Q: The target is a STAS-like domain-containing protein from Conexibacter, possibly a single domain of it, and the binder is a nanobody.

Target sequence: MGVSTTHTTIRPADLFGPVLVGRDEAADLRRDVEQRVEAGERVVFDFSGVVALAPSFADELLAKLPPHALDGGKVAVEHLDRSSSGLVEMAISRRR

Starting design: QVQLVESGGGLVQAGGSLRLSCAASGFTSSSEVVYWYRQAPGKEREWVAAIILGSDTIRYADSVKGRFTISRDNAKNTVYLQMNSLKPEDTAVYYCNVVVEDDNGEFYKYWGQGTQVTVSA

The two are predicted to dock like this:
């Protein structure tokens, strides 16, 4: 509680528009987030405005994150619809 | 394979207008979204506008809202970008891009060759 850390909200739809596809875009964003987490930042992905999320994009962006980033609470995910949430959870579990 | 040809670019003074066209040889039932992207020299490619074909839902990047309008003509398999109140920072190569869903539910992007827009002060 008393330790101040930088908190960043990233809205993928603002970066890539309403349909999230493409492993290259996802990989670039994941690498930036990994650097931020290593620097002590907390990151929230806000998926507001996303109409569709490809399984490959979710895998590259989220499932490939180091487990300590997601399980340790350094990276959080908000505002996914139900089908996308299930897809993300399955992609992560397959890599654990 | 979808093939895309952009046209309508050119040189225009600030405050002017251009209309870009994206003619496709195959907007199919599997085509889900048409985007306009742009890339300025030395900068990353950024999305500008999107039309979701099934619902005709339209989205714009904040930098172009109120100035640009995306539309389509289904009879001609063509999507347009009307660009008004152009500014020098709109100078870029403009690409149309089609998002297609395959049989496995994966989305892929197909790109045109691009058309140059240059806005002079």
């Amino acid at each position: 509680m008393g330790v101040s850390t930088t908190h960043t909200t990233i809205r993928p739809a603002d970066l890539f528009g309403p349909v999230l596809v493409g492993r290259d875009e996802a990989a670039d964003l994941r690498r930036d987030v990994e650097q931020r987490v290593e620097a002590g930042e907390r990151v929230v992905f806000d998926f507001s405005g996303v109409v569709a999320l490809a399984p490959s994009f979710a895998d590259e962006l989220l499932a490939k994150l180091p487990p300590h980033a997601l399980d340790g609470g350094k990276v959080a995910v908000e505002h996914l619809d139900r089908s996308s949430s299930g897809l993300v959870e399955m992609a992560i579990s397959r890599r654990r | 394979q979808v093939q895309l040809v952009e046209s309508g670019g050119g040189l225009v003074q600030a405050g002017g207008s251009l209309r870009l066209s994206c003619a496709a040889s195959g907007f199919t039932s599997s085509s889900e979204v048409v985007y306009w992207y742009r890339q300025a020299p030395g900068k990353e490619r950024e999305w500008v506008a999107a039309i979701i074909l099934g619902s005709d839902t339209i989205r714009y990047a904040d930098s172009v809202k109120g100035r640009f309008t995306i539309s389509r003509d289904n009879a001609k398999n063509t999507v347009y970008l009307q660009m008004n109140s152009l500014k020098p920072e709109d100078t870029a190569v403009y690409y149309c891009n089609v998002v297609v869903e395959d049989d496995n539910g994966e989305f892929y992007k197909y790109w045109g060759q691009g058309t140059q827009v240059t806005v002079s002060a």

How does this design sit on the target?

A: It lies along a target loop, with Tyr35 and Trp47 covering the target's Gly17 and Pro18, and Val33 against the target's Val19. CDR2 meets the target's Pro18 and Val51, while CDR3 reaches its Val21, Glu25, Ala54 and Ser56. Numbering runs sequentially along each chain, without an antibody scheme. All structures and effects on binding here are computed predictions, not measurements.

Q: What does Y35I, in CDR1, do?

A: Predicted binding is weaker than for the starting design. Tyr35 hydrogen bonds to the target backbone at Phe16 and Val19, which an isoleucine side chain cannot do. That may explain the loss, though the variant cannot be placed reliably.

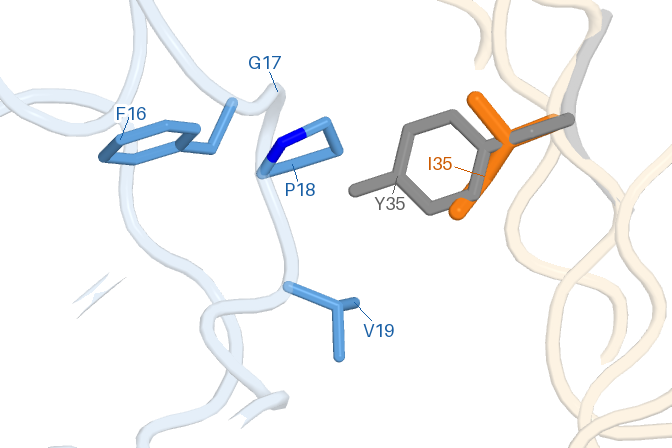
Y35I is overlaid on the earlier pose, with the old side chain gray, the new one orange and target residues Phe16 to Val19 blue. These views use one predicted model apiece and draw its polar contacts as dashes; the text follows the consensus of the predictions, so the two can differ.

Q: What about N104D, in CDR3?

A: Predicted affinity decreases. The binder's Asn104 has no lasting target contact, and the pose with a negatively charged aspartate is uncertain, so the contacts offer no explanation.

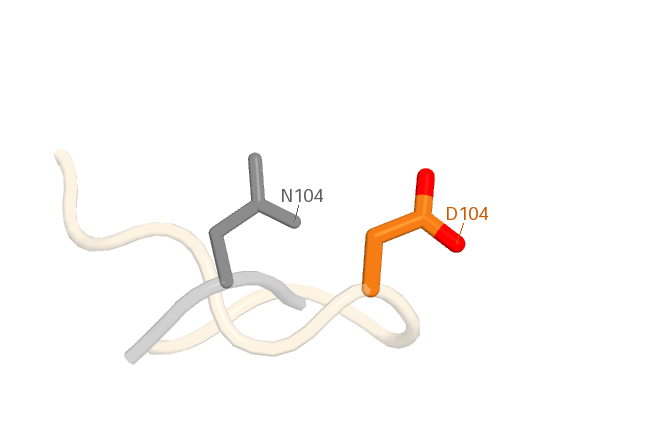
N104D is overlaid on the earlier pose, with no target residue near enough to draw.

Q: And E106L, in the same loop?

A: This design is expected to be a weaker binder. Glu106 hydrogen bonds to the target's Ser56, and leucine has no polar group to take over. That is a plausible cause, but the new pose is unresolved.

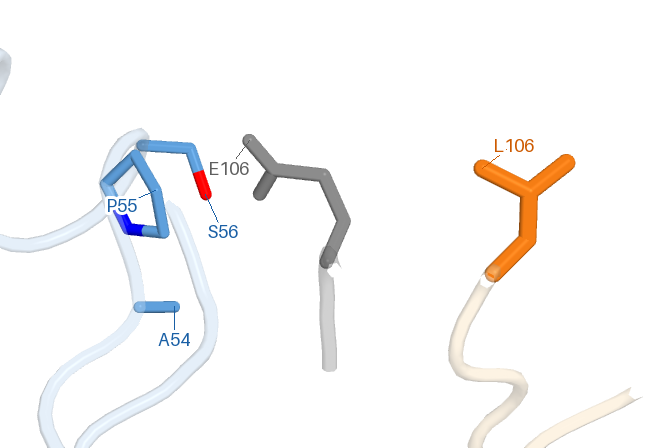
E106L is overlaid on the earlier pose beside target Ala54, Pro55 and Ser56.

Q: How does E32L, in CDR1, fare?

A: Predicted affinity increases greatly, making this the best design so far. Neither the charged glutamate nor the hydrophobic leucine touches the target consistently here, and the binder's Asp62 comes near the target's like-charged Asp14. The contacts do not account for the gain.

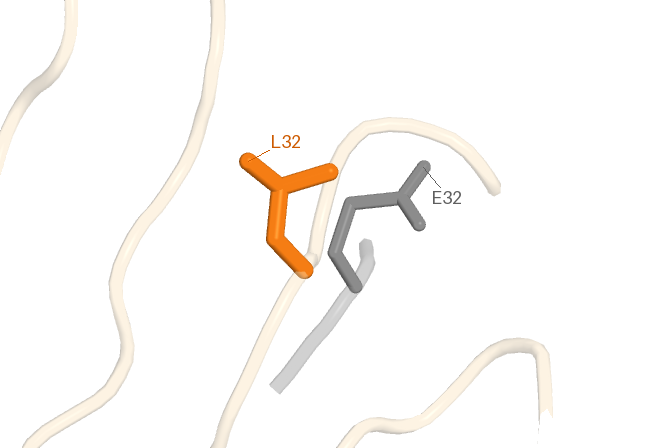
E32L is shown with no target residue close enough to include.

Q: With E32L carried forward, what does V33K do?

A: The modelled interface deteriorates sharply. The binder's Val33 rests against the target's Val19, and with lysine no dependable pose emerges. A long, charged side chain probably suits that hydrophobic neighbour poorly.

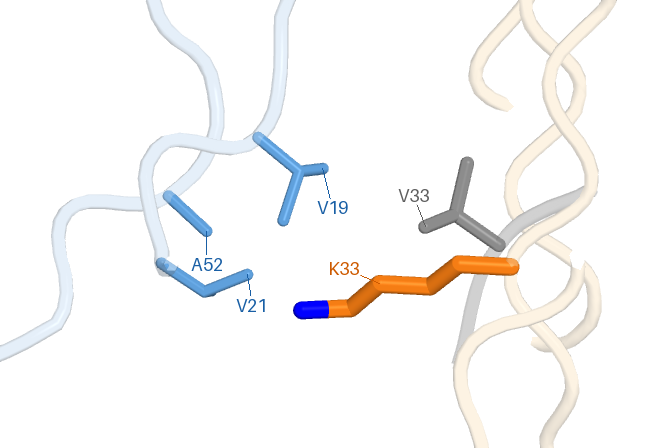
V33K is overlaid on the earlier pose near target Val19, Val21 and Ala52.

Q: What about V33L+I52V, spanning CDR1 and CDR2?

A: Predicted binding is much weaker. Both original residues touch the target's Val19, and Ile52 also meets its Val51, but the variant's placement is uncertain. Leucine may crowd the site or valine may fall short; the pair cannot tell us which.

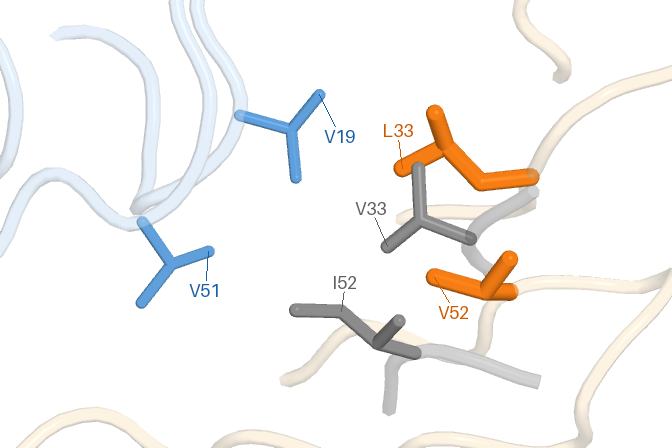
V33L+I52V is shown with target Val19 and Val51.

Q: And F107Y+K109R, in CDR3?

A: The modelled interface improves, and both mutations join the best design so far. Tyr107 keeps phenylalanine's contacts with the target's Val21 and Ala54 and adds its Ala52 and Pro55. Arg109 retains lysine's salt bridge to the target's Glu25 and also lies against its Val21.

Elsewhere, the binder's Glu106 gains hydrogen bonds to the target's Ser56 and the like-charge pairing disappears, although the binder's Trp47 loses a bond to target Ala13 and Ile52 leaves target Val19. Slightly larger side chains of similar chemistry seem to seat CDR3 better, but neither mutation can take the credit alone.

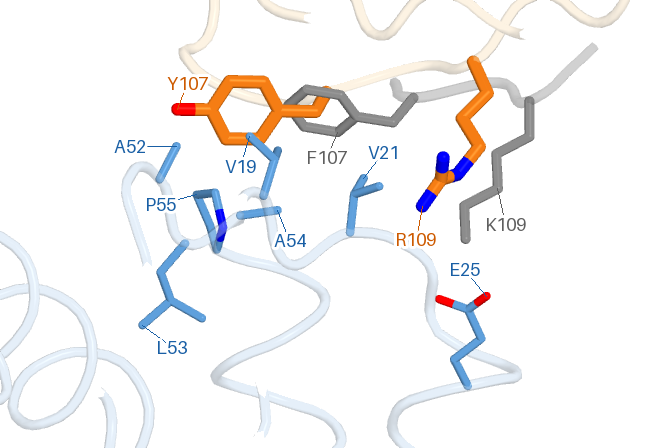
F107Y+K109R is shown with target residues including Val21, Glu25, Ala52, Ala54 and Pro55.

Q: Building on that design, what does I52L do?

A: Predicted affinity decreases. In the best design so far, Ile52 touches the target's Pro18. Leucine meets its Val51 instead, and the binder's Leu32 loses a contact it now has with target Val19. Glu106's hydrogen bonds to the target also go, suggesting that branching at position 52 affects how the whole binder sits.

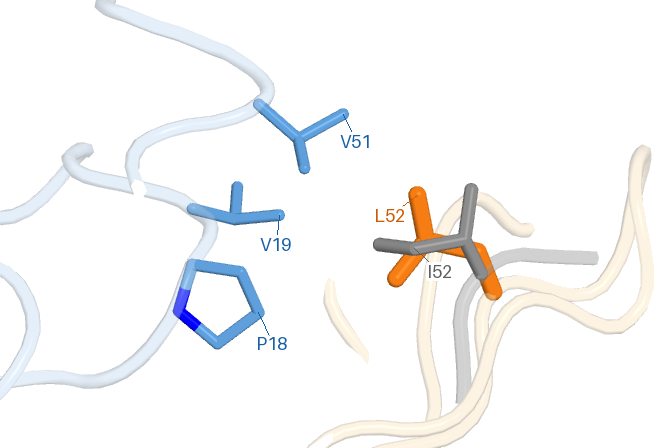
I52L is shown with target Pro18, Val19 and Val51.

Q: What happens with Y35R+R109K?

A: The design is expected to be a far weaker binder. Arg35 trades tyrosine's backbone hydrogen bonds and loop packing for a salt bridge to the target's Glu25. Lys109 pairs with the target's Asp24 and Glu25 but leaves its Val21. Extra charge pairs apparently cannot replace the lost fit, though the two mutations are not separated here.

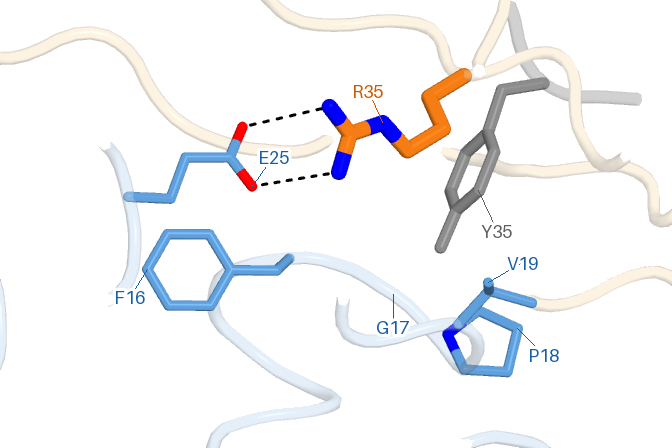
Y35R is shown with target Phe16 to Val19 and Glu25.

Q: How about R59L, in CDR2?

A: Predicted binding is much weaker. Leucine keeps arginine's contact with the target's Pro18 and adds its Val51. However, the binder's Leu32 and Tyr35 stop packing against target Val19, and Trp47's backbone bond moves from target Asp14 to Ala13. The branched hydrophobic residue may pull the binder out of register.

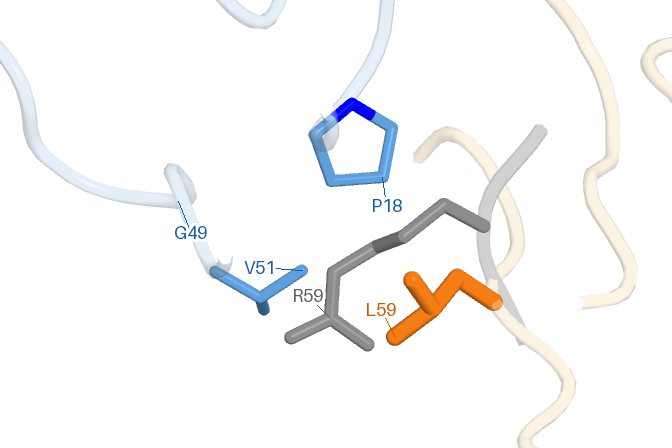
R59L is shown with target Pro18, Gly49 and Val51.

Q: And R59M?

A: The modelled interface deteriorates, though less than with leucine. Methionine still touches the target's Pro18, while the binder's Glu106 loses its packing against target Ser56. A flexible, unbranched chain may be a closer, yet incomplete, substitute for arginine.

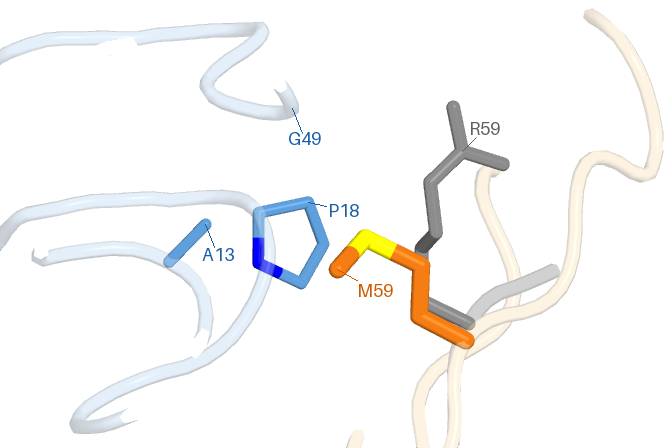
R59M is shown with target Ala13, Pro18 and Gly49.

Q: What does Y35V do?

A: Predicted affinity decreases steeply, and the binder finds no reliable placement. Valine presumably lacks the reach to cover the target's Gly17 to Val19 as tyrosine does, and it has no hydroxyl to offer the backbone.

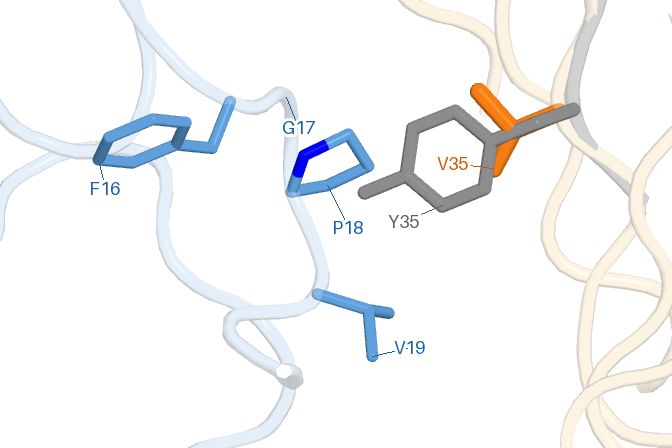
Y35V is overlaid on the earlier pose beside target Phe16 to Val19.

Q: And Y35A?

A: This too is expected to be a much weaker binder. Alanine keeps none of tyrosine's contacts, the binder's Trp47 loses its bond to target Asp14, and Arg59 leaves target Pro18. Arg109 gains a bond to the target's Val19 backbone, but removing the ring seems to loosen the surrounding patch.

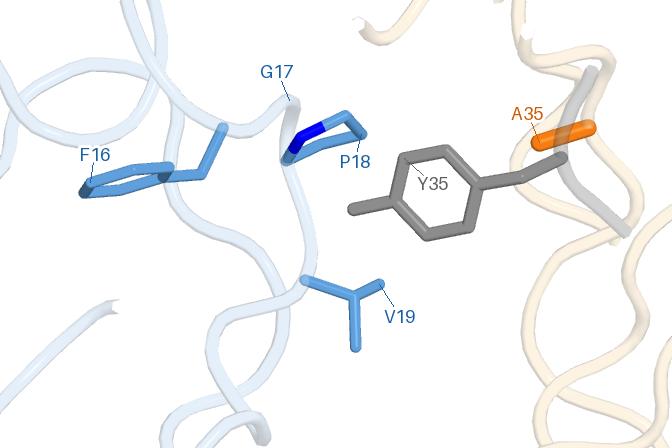
Y35A is shown with target Phe16 to Val19.

Q: Back in CDR3, what about Y107R?

A: The modelled interface deteriorates markedly. Tyr107 spans the target's Val21, Ala52, Ala54 and Pro55, whereas arginine keeps only Val21, and the binder's Glu106 loses its hydrogen bonds. This nonpolar patch likely prefers a broad ring to a flexible, charged chain.

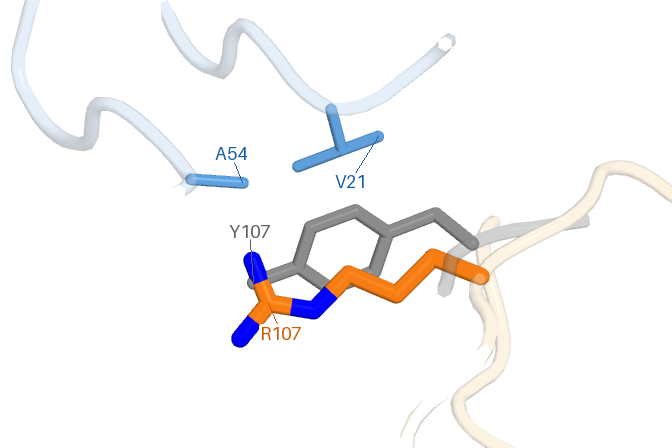
Y107R is shown near target Val21 and Ala54, with the old binder overlaid on the new pose.

Q: What comes of E106D+Y107D?

A: Predicted binding is far weaker. The shorter Asp106 no longer reaches the target's Pro55 or Ser56. Asp107 still touches the target's Val21 and hydrogen bonds to its Ser56 and Gly22 backbone, but gives up the ring's other contacts. Either mutation, or both, could be responsible.

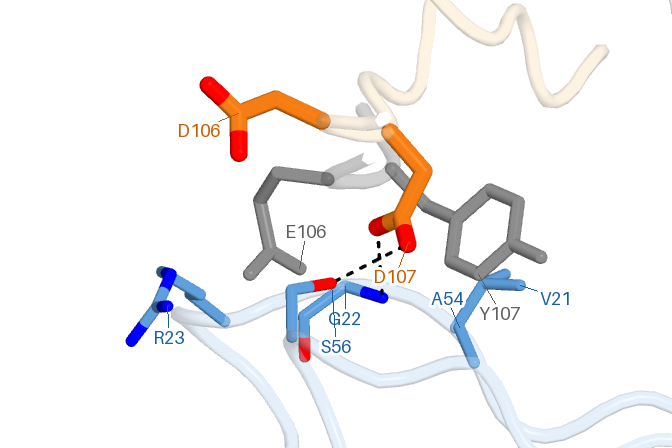
E106D+Y107D is shown near target Val21, Gly22, Arg23, Ala54 and Ser56, with the old binder overlaid on the new pose.

Q: How does V33A fare?

A: Predicted affinity increases, and this becomes the best design so far. Alanine only grazes the target's Val19, where valine sits against it, but the binder's Arg109 gains a hydrogen bond to that residue's backbone. Less bulk may let the target loop settle better, which would fit the result with lysine here.

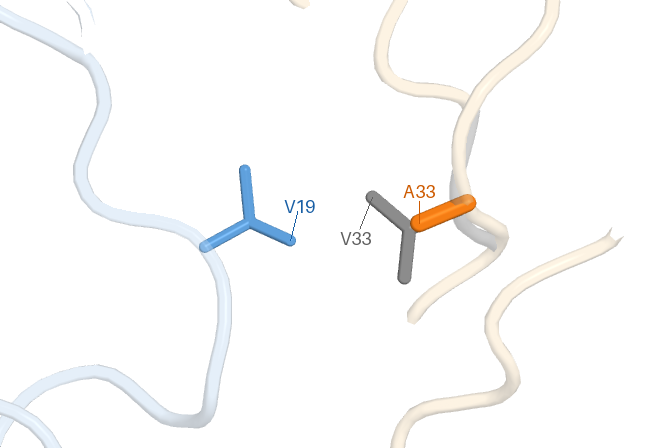
V33A is shown with target Val19.

Q: With V33A kept, what does R109F do?

A: It gives a large decrease in predicted affinity. Phenylalanine keeps the contact with the target's Val21 and adds its Gly22, but cannot make arginine's hydrogen bond to target Val19. The binder's Glu106 loses its bonds too. A hydrogen bond donor appears more useful here than extra hydrophobic surface.

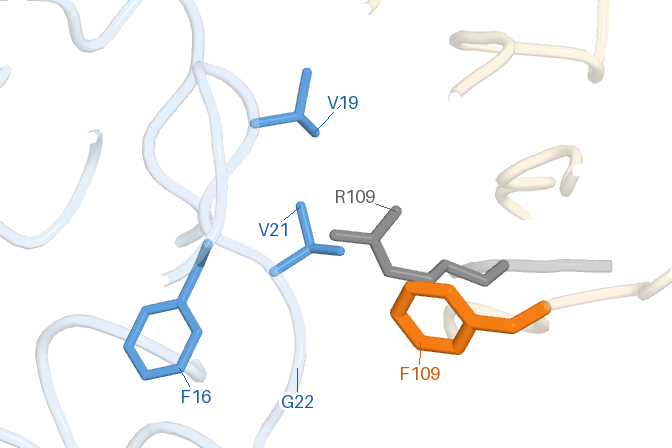
R109F is shown with target Phe16, Val19, Val21 and Gly22.

Q: And Y107V?

A: The modelled interface deteriorates greatly. Valine retains the target's Val21 and Ala54 but misses its Ala52 and Leu53, which tyrosine covers in the best design so far. Hydrophobic character seems insufficient without the ring's reach.

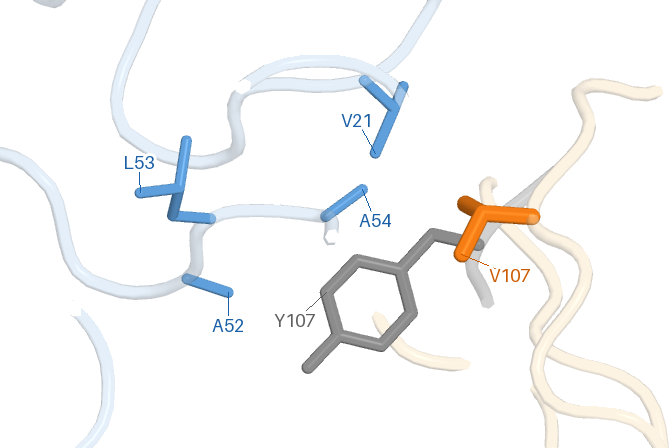
Y107V is shown with target Val21, Ala52, Leu53 and Ala54.

Q: Which design is best overall?

A: It is E32L+V33A+F107Y+K109R, which has a confidently modelled interface and is expected to be a much stronger binder than the starting design.

Final sequence: QVQLVESGGGLVQAGGSLRLSCAASGFTSSSLAVYWYRQAPGKEREWVAAIILGSDTIRYADSVKGRFTISRDNAKNTVYLQMNSLKPEDTAVYYCNVVVEDDNGEYYRYWGQGTQVTVSA

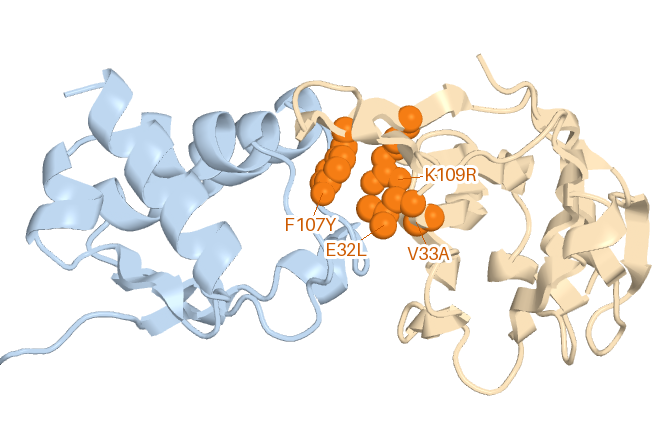
The final complex shows the target in pale blue and the binder in pale orange, with the side chains changed from the start as orange spheres.

Q: So what does this target want from a binder?

A: The predictions favor aromatic packing and backbone hydrogen bonds along the target's stretch from Asp14 to Val21. On the binder, Tyr35 supplies both, as does Trp47, although the latter is never varied. Around them, the favored binder residues are a hydrophobic Leu32, a small Ala33, a beta-branched Ile52 and a long, polar Arg59.

In CDR3, they favor Glu106 for reaching the target's Ser56, an aromatic ring at 107 across the target's Val21 and Ala52 to Ala54, and a long hydrogen bond donor such as Arg109 beside the target's Val19.

They disfavor replacing the ring at binder position 35 or 107 with a small or charged side chain, putting lysine at 33, or making 59, 106 or 109 hydrophobic. A new local contact tends not to help predicted binding when hydrogen bonds and packing elsewhere are lost with it.